# Nanobody interface with a SnoaL-like domain protein

The target was a SnoaL-like domain protein from Rhodobacterales. Its binding site consisted mostly of helices, bordered by loops and a strand.

Target sequence: MSFYEKYQRAWDEQDIGALLELYHPDYKRIFHATGKEQGFDELEDIMTRWLMGTQRNQRRCLYENSEIVVEHFIAEFQDNTTEAVLTVHLLKDGLLWRTETGATPLFTKA

Starting nanobody: QVQLQESGGGLVQAGGSLRLSCAASGNTSGINVLGWYRQAPGKEREFVAAIYRGGIATYADSVKGRFTISRDNAKNTVYLQMNSLKPEDTAVYYCASPNGQYWGQGTQVTVSS

Predicted starting complex, target first:
């Protein structure tokens, strides 16, 4: 089972413990629009909020190897807004080490 | 397949406390996070708190320090202890599962001055 498959399975099973085991202790996520960083200590809160309020649809692994995972999905939020999310994960020692994310707001047609 | 039932709402004076309960029944084996949202009249539904089955809890900034979420895994029940209540906390409180898949019917909390 690939890293991407393990990662998605942990999300689908709502297994925060399994998710945390996939992250390097020095993990950082960088939001391109703000330059803001989120670290390992924030992951439990982020994962819990994401599980409660966000649906990830049309998930695709665009590329993966032992050093990098590139994925895309459509995020649907509780307020019915949606974003196309492109994410690059860098791996270190087989664990998520750096994540950079671009998100593009989408308009929903009725 | 899953039912969420809230209880414990009511009328309370500002500064008072209430304890909400959410009992989950049905096929709950795949639900590892439960939480609370609230909706005041004319406002959008907003996140209040959520708890993972391992005990990790997350709170909205507006309730942090005043509300405590806890769970009893043997009873499949989640509790929201609401202390130091303010009139701004007046809303219908909903229990919810991840991604908005299941919602309770809601319980009214009214905080008078």
């Amino acid at each position: 089972m690939s890293f991407y498959e393990k990662y998605q399975r942990a999300w689908d099973e709502q297994d925060i413990g399994a998710l945390l085991e996939l992250y390097h202790p020095d993990y950082k996520r960088i939001f391109h629009a703000t330059g803001k960083e989120q670290g390992f200590d924030e992951l439990e809160d982020i994962m819990t909020r994401w599980l409660m309020g966000t649906q990830r649809n049309q998930r695709r692994c665009l590329y993966e190897n032992s050093e990098i995972v590139v994925e895309h999905f459509i995020a649907e939020f509780q307020d019915n807004t949606t974003e196309a999310v492109l994410t690059v994960h860098l791996l270190k020692d087989g664990l998520l080490w750096r994540t950079e994310t671009g998100a593009t707001p989408l308009f929903t047609k009725a | 397949q899953v039912q969420l039932q809230e209880s414990g709402g009511g009328l309370v004076q500002a500064g008072g406390s209430l304890r909400l309960s959410c009992a989950a029944s049905g096929n709950t084996s795949g639900i590892n996070v439960l939480g609370w949202y609230r909706q005041a009249p004319g406002k959008e539904r907003e996140f209040v708190a959520a708890i993972y089955r391992g005990g990790i809890a997350t709170y909205a900034d507006s309730v942090k320090g005043r509300f405590t979420i806890s769970r009893d895994n043997a009873k499949n029940t989640v509790y929201l202890q609401m202390n130091s209540l303010k009139p701004e906390d007046t809303a219908v409180y909903y229990c919810a599962s991840p991604n908005g898949q299941y919602w309770g019917q809601g319980t009214q909390v009214t905080v008078s001055s």

Structures and binding outcomes here were all predicted from computer models, not measured. Numbering is sequential along each chain and follows no antibody scheme.

Initially, the binder's CDR1 met target E13, Q14 and M52. CDR2 lay against target I16 and the helix spanning E44 to M52, while CDR3 reached target Q14, L51, M52 and Q55. All edits were to the binder, each candidate building on the best so far, the working design.

## The loops around target M52

The first candidate carried G35W/T58N. Binder G35 had grazed target M52, and T58 had rested on target D45, T48 and R49. Predicted binding was weaker. The complex could not be modelled reliably, so crowding by the tryptophan remained only a possibility.

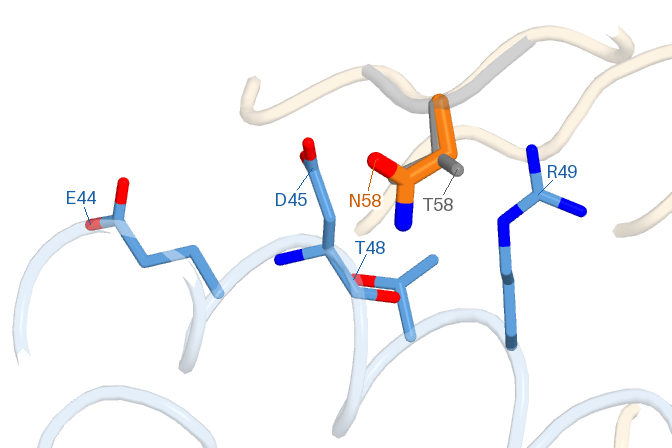
T58N overlaid on the earlier pose, with the old side chain gray, the new one orange and target E44, D45, T48 and R49 blue. These views use one predicted model apiece and draw its polar contacts as dashes; the text counts only contacts that most of the models share.

S97T/P98L altered CDR3, where S97 had skimmed target M52 and P98 had leaned on target Q14 and M52. It scored below the working design. No dependable pose emerged, though losing the rigid proline may have loosened the loop.

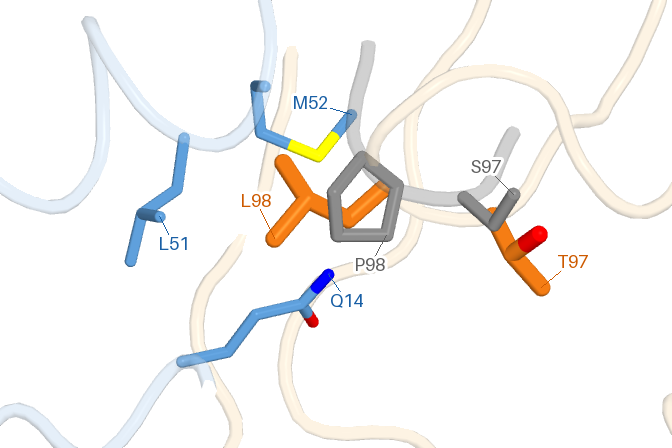
S97T/P98L beside target Q14, L51 and M52.

V33L/L34M changed CDR1, where V33 had contacted target M52 and L34 had only brushed it. Predicted binding was far stronger, and this became the working design. L33 reached target Q14, T48, L51 and M52, while M34 stayed peripheral. Binder N99 gained a backbone hydrogen bond to target Q55, although I56 and P98 lost their packing against target E44 and M52, respectively. The longer leucine probably filled this largely nonpolar patch better, but a contribution from M34 could not be excluded.

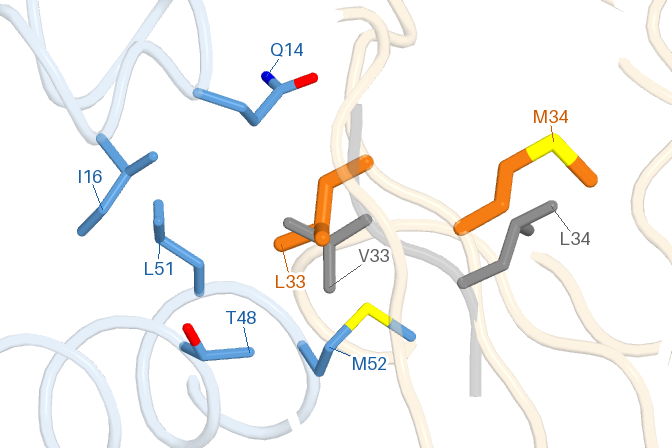
V33L/L34M with target Q14, I16, T48, L51 and M52.

N32D/L33K replaced that leucine and an asparagine that had hydrogen-bonded to target E13 and Q14. The pair was predicted to be strongly deleterious. The new contacts were uncertain, but placing charged lysine against target L51 and M52 would plausibly be costly.

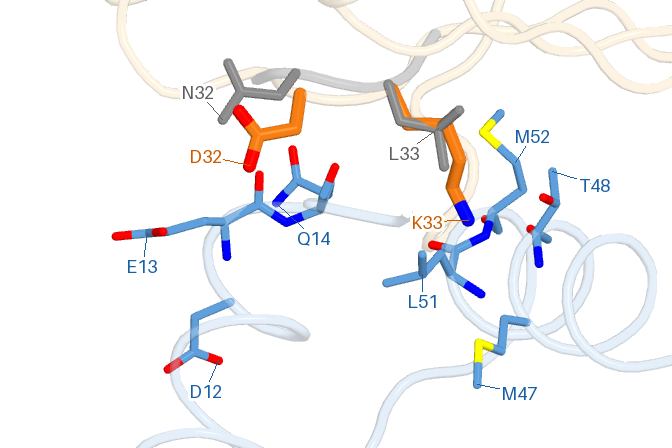
N32D/L33K overlaid on the earlier pose, near target E13, Q14, L51 and M52.

L33H/P98T exchanged two binder residues that both touched target Q14, with L33 also covering target T48, L51 and M52. The modelled interaction got much weaker, and the binder had no reliable placement. Histidine's polar ring may have been a poor substitute for leucine.

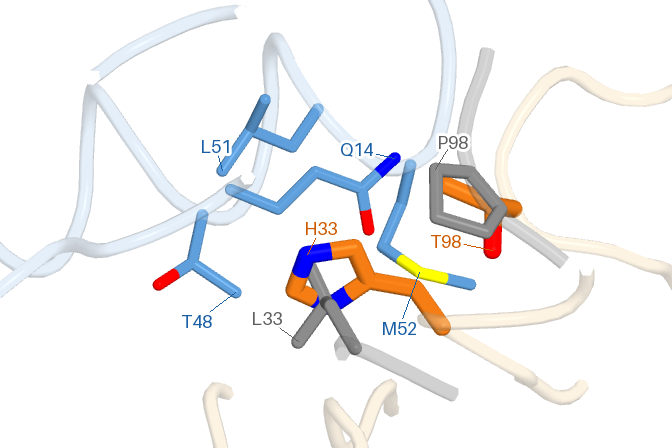
L33H/P98T facing target Q14, T48, L51 and M52.

## The helix face and its end

In T58V/N99G, the original threonine had contacted target D45 and hydrogen-bonded to T48. The asparagine had lain against target Q55 and made backbone hydrogen bonds to L51, M52 and Q55. The candidate scored above the working design and replaced it.

V58 still packed against target D45 and T48 without the hydrogen bond, and G99 kept the backbone bonds. Binder N32 and L33 each gained a hydrogen bond to target Q14, though L33 stopped packing against it. Glycine may have eased the loop's fit, or valine may have suited the helix face. The edits were not tested separately.

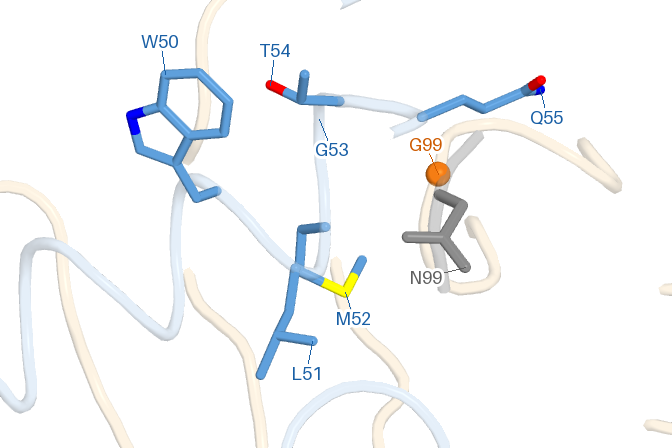
N99G alongside target W50 through Q55.

V58N/Y59Q changed the valine on target D45 and T48 and a tyrosine only loosely touching target D45 and R49. Predicted binding was much weaker. N58 kept the packing and hydrogen-bonded to target T48, but binder Y52 lost its own bond to T48 and its contact with target I16, bonding to D15 instead. Disturbing Y52 may have outweighed the new bonds.

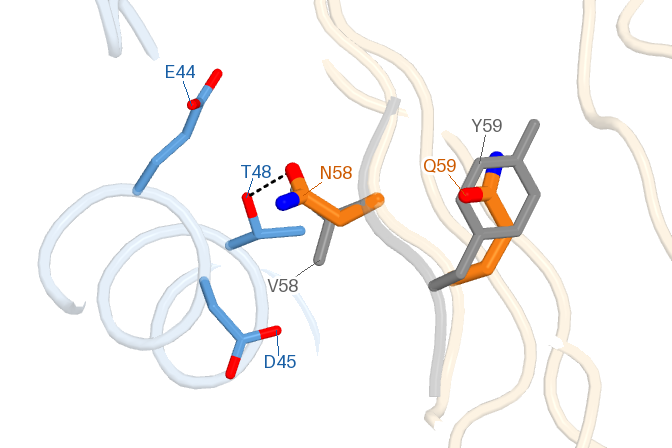
V58N/Y59Q near target E44, D45 and T48.

## The patch between target Q14 and Q55

G30N/L33V edited two residues that made backbone hydrogen bonds to target Q14, with L33 also lying against target T48, L51 and M52. It scored far below the working design and gave no trustworthy pose. Valine was probably too short to cover the patch.

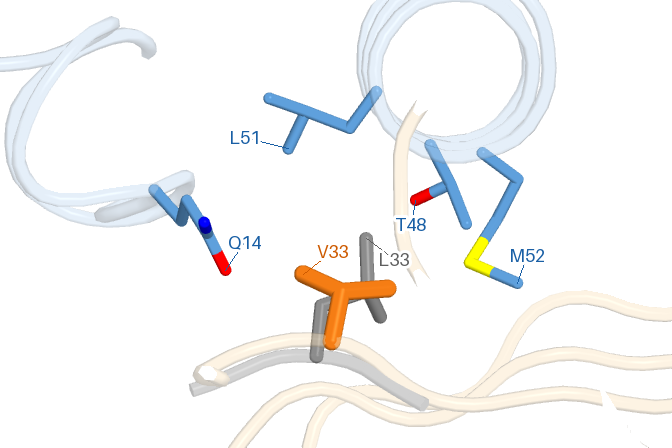
L33V with target Q14, T48, L51 and M52.

G35Y/G99E added side chains to two glycines, one at the fringe of target M52, the other bonded through its backbone to target L51, M52 and Q55. The modelled interaction became far weaker. With the geometry unresolved, neither the added bulk nor the charge could be singled out.

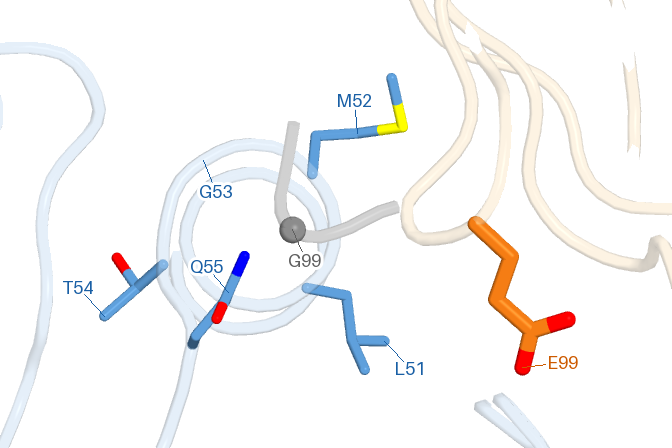
G99E overlaid on the earlier pose, beside target L51 through Q55.

G30S/L33E replaced the glycine bonded to target Q14 and the leucine covering target T48, L51 and M52. These edits were predicted to be highly deleterious. No clear binding mode was found, but glutamate, like lysine, would be expected to resist burial against nonpolar side chains.

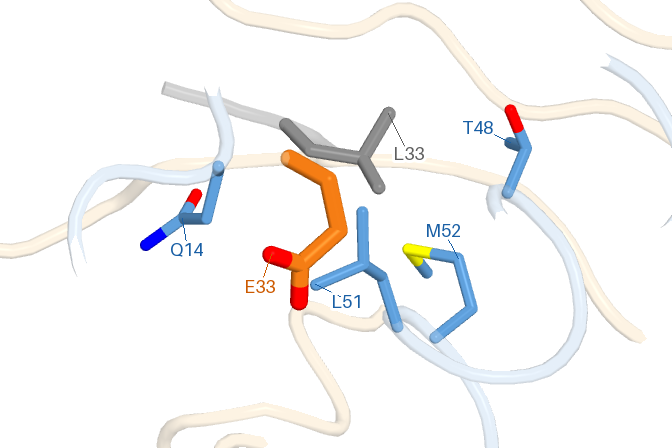
L33E overlaid on the earlier pose, among target Q14, T48, L51 and M52.

L33V/G99N restored two starting residues at positions that both engaged target L51 and M52. Predicted binding was far weaker. N99 preserved the backbone bonds, but V33 packed only against target Q14 and M52, leaving T48 and L51. Binder N32 and Y37 also lost hydrogen bonds to target Q14 and Q78, respectively. Valine's shorter reach likely contributed.

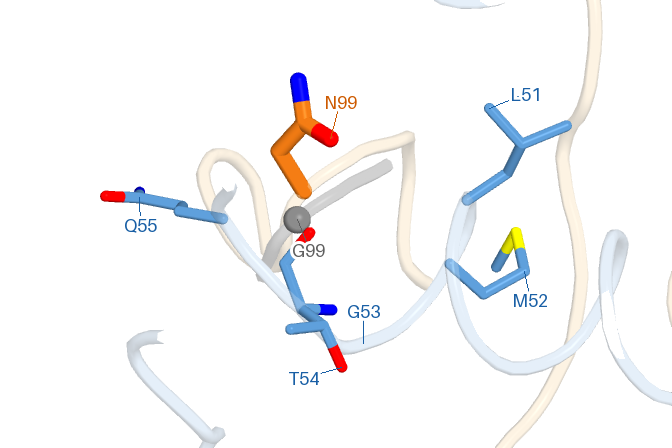
G99N next to target L51 through Q55.

L33V/V58T reverted the leucine on target T48, L51 and M52 along with the valine on target D45 and T48. The candidate scored far below the working design, and its contacts could not be assigned. M34 was still present, suggesting that it could not compensate for losing leucine.

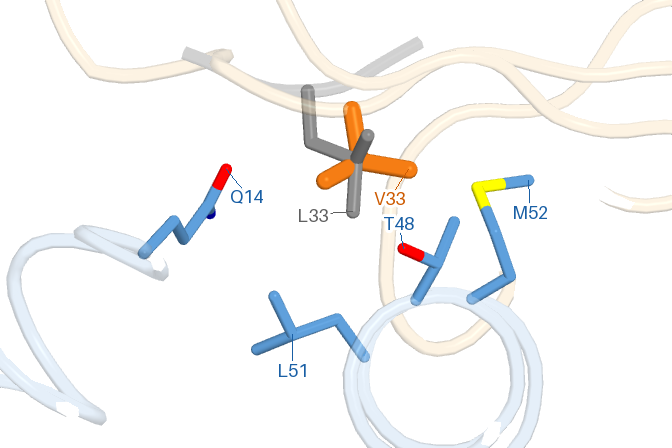
L33V against target Q14, T48, L51 and M52.

## The CDR2 edge and the base of CDR3

V58L/S97I enlarged the valine on target D45 and T48 and the serine skimming target M52. The modelled interaction got weaker. L58 additionally reached target E44, I97 stayed marginal, and binder P98 regained target M52. These added contacts did not explain the decline.

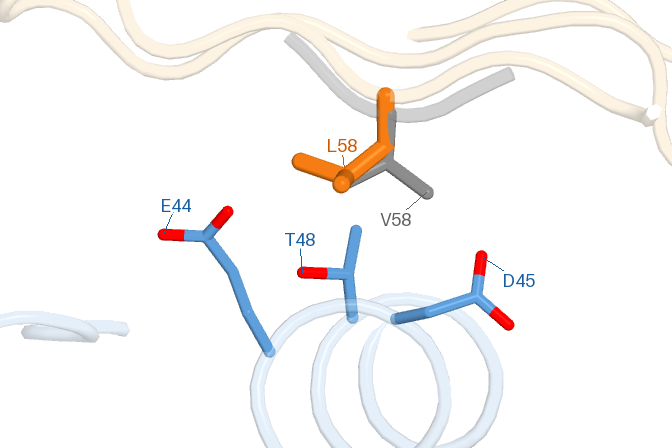
V58L beside target E44, D45 and T48.

Y59T/P98A trimmed the tyrosine near target D45 and R49 and the proline resting on target Q14. The pair was predicted to be deleterious. T59 only grazed target D45, A98 met target M52 instead of Q14, and binder I56 picked up target I16. Proline's stiffness or its Q14 contact may have mattered.

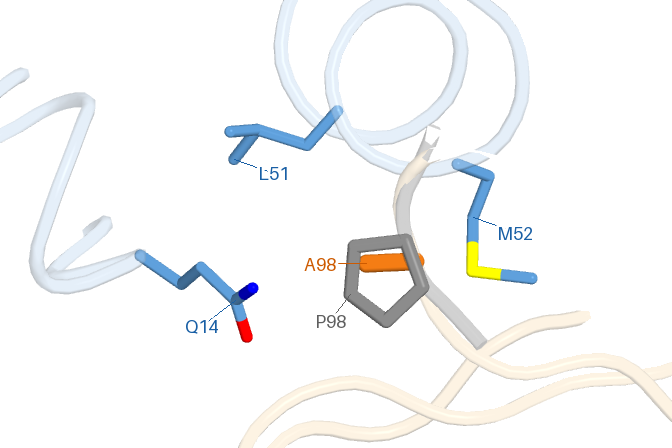
P98A near target Q14, L51 and M52.

L33V/P98F shortened the leucine on target T48, L51 and M52 and put an aromatic ring where proline had touched target Q14. Predicted binding was much weaker. F98 kept that contact, but V33 lost target T48 and the backbone bond to Q14, and binder G99 lost its bond to target Q55. Extra bulk in CDR3 apparently could not replace leucine's reach.

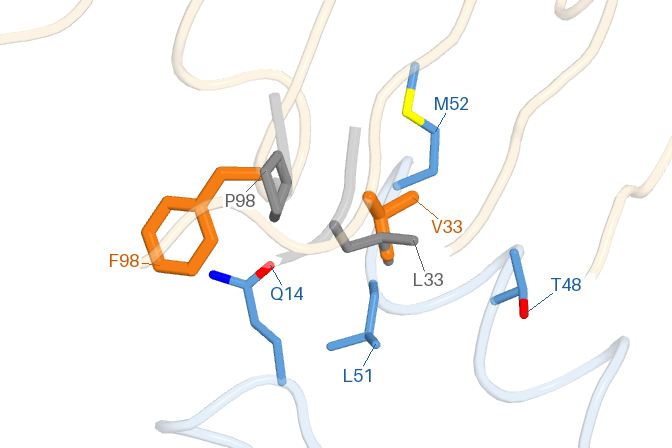
L33V/P98F with target Q14, T48, L51 and M52.

V58Y/A96P replaced the valine on target D45 and T48 and an alanine that scarcely met target M52. It scored far below the working design. Y58 kept target T48 and traded D45 for packing and a hydrogen bond with E44, while P96 pressed against target M52. Binder Y37, Q101 and W103 gained contacts, but the hydrogen bonds from Y37 to target Q78 and from G99 to target Q55 disappeared. The large ring or the constrained proline may have shifted the fit.

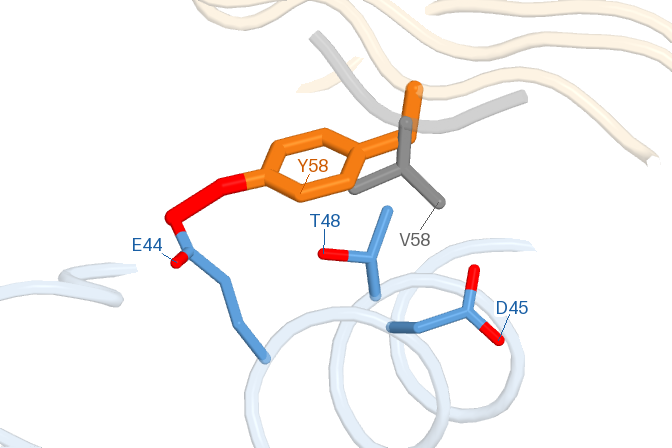
V58Y facing target E44, D45 and T48.

## The whole interface

The best design carried V33L/L34M/T58V/N99G. Its interface was modelled with confidence, and its predicted binding was far stronger than the starting nanobody's.

Final sequence: QVQLQESGGGLVQAGGSLRLSCAASGNTSGINLMGWYRQAPGKEREFVAAIYRGGIAVYADSVKGRFTISRDNAKNTVYLQMNSLKPEDTAVYYCASPGGQYWGQGTQVTVSS

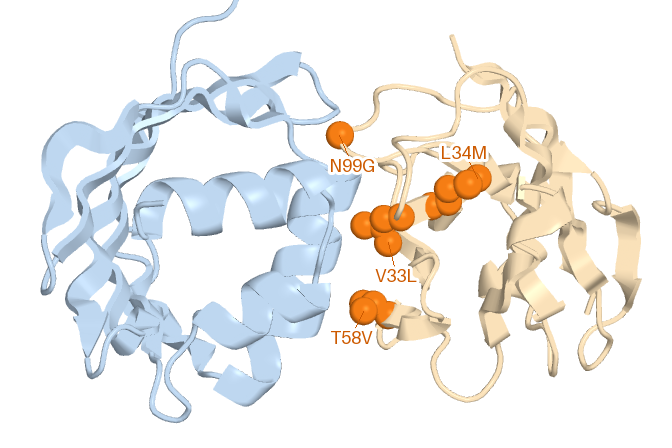
The final complex, with the target pale blue, the binder pale orange and side chains differing from the start as orange spheres.

The predictions favored leucine at binder position 33, spanning target T48, L51 and M52. They also favored the pairing of a compact valine at 58, against target D45 and T48, with glycine at 99, whose backbone bonded to target L51, M52 and Q55. Around these, binder G30, N32 and P98 held target Q14, binder Y52 met target I16, T48 and L51, and framework Y37 bonded to target Q78.

Because edits came in pairs, the evidence against any single residue was indirect. The predictions disfavored candidates with shorter, polar or charged residues at 33, asparagine or larger side chains at 58, aromatic bulk at 35, or a replacement for P98 or G99. Extra peripheral contacts were no guarantee of stronger predicted binding.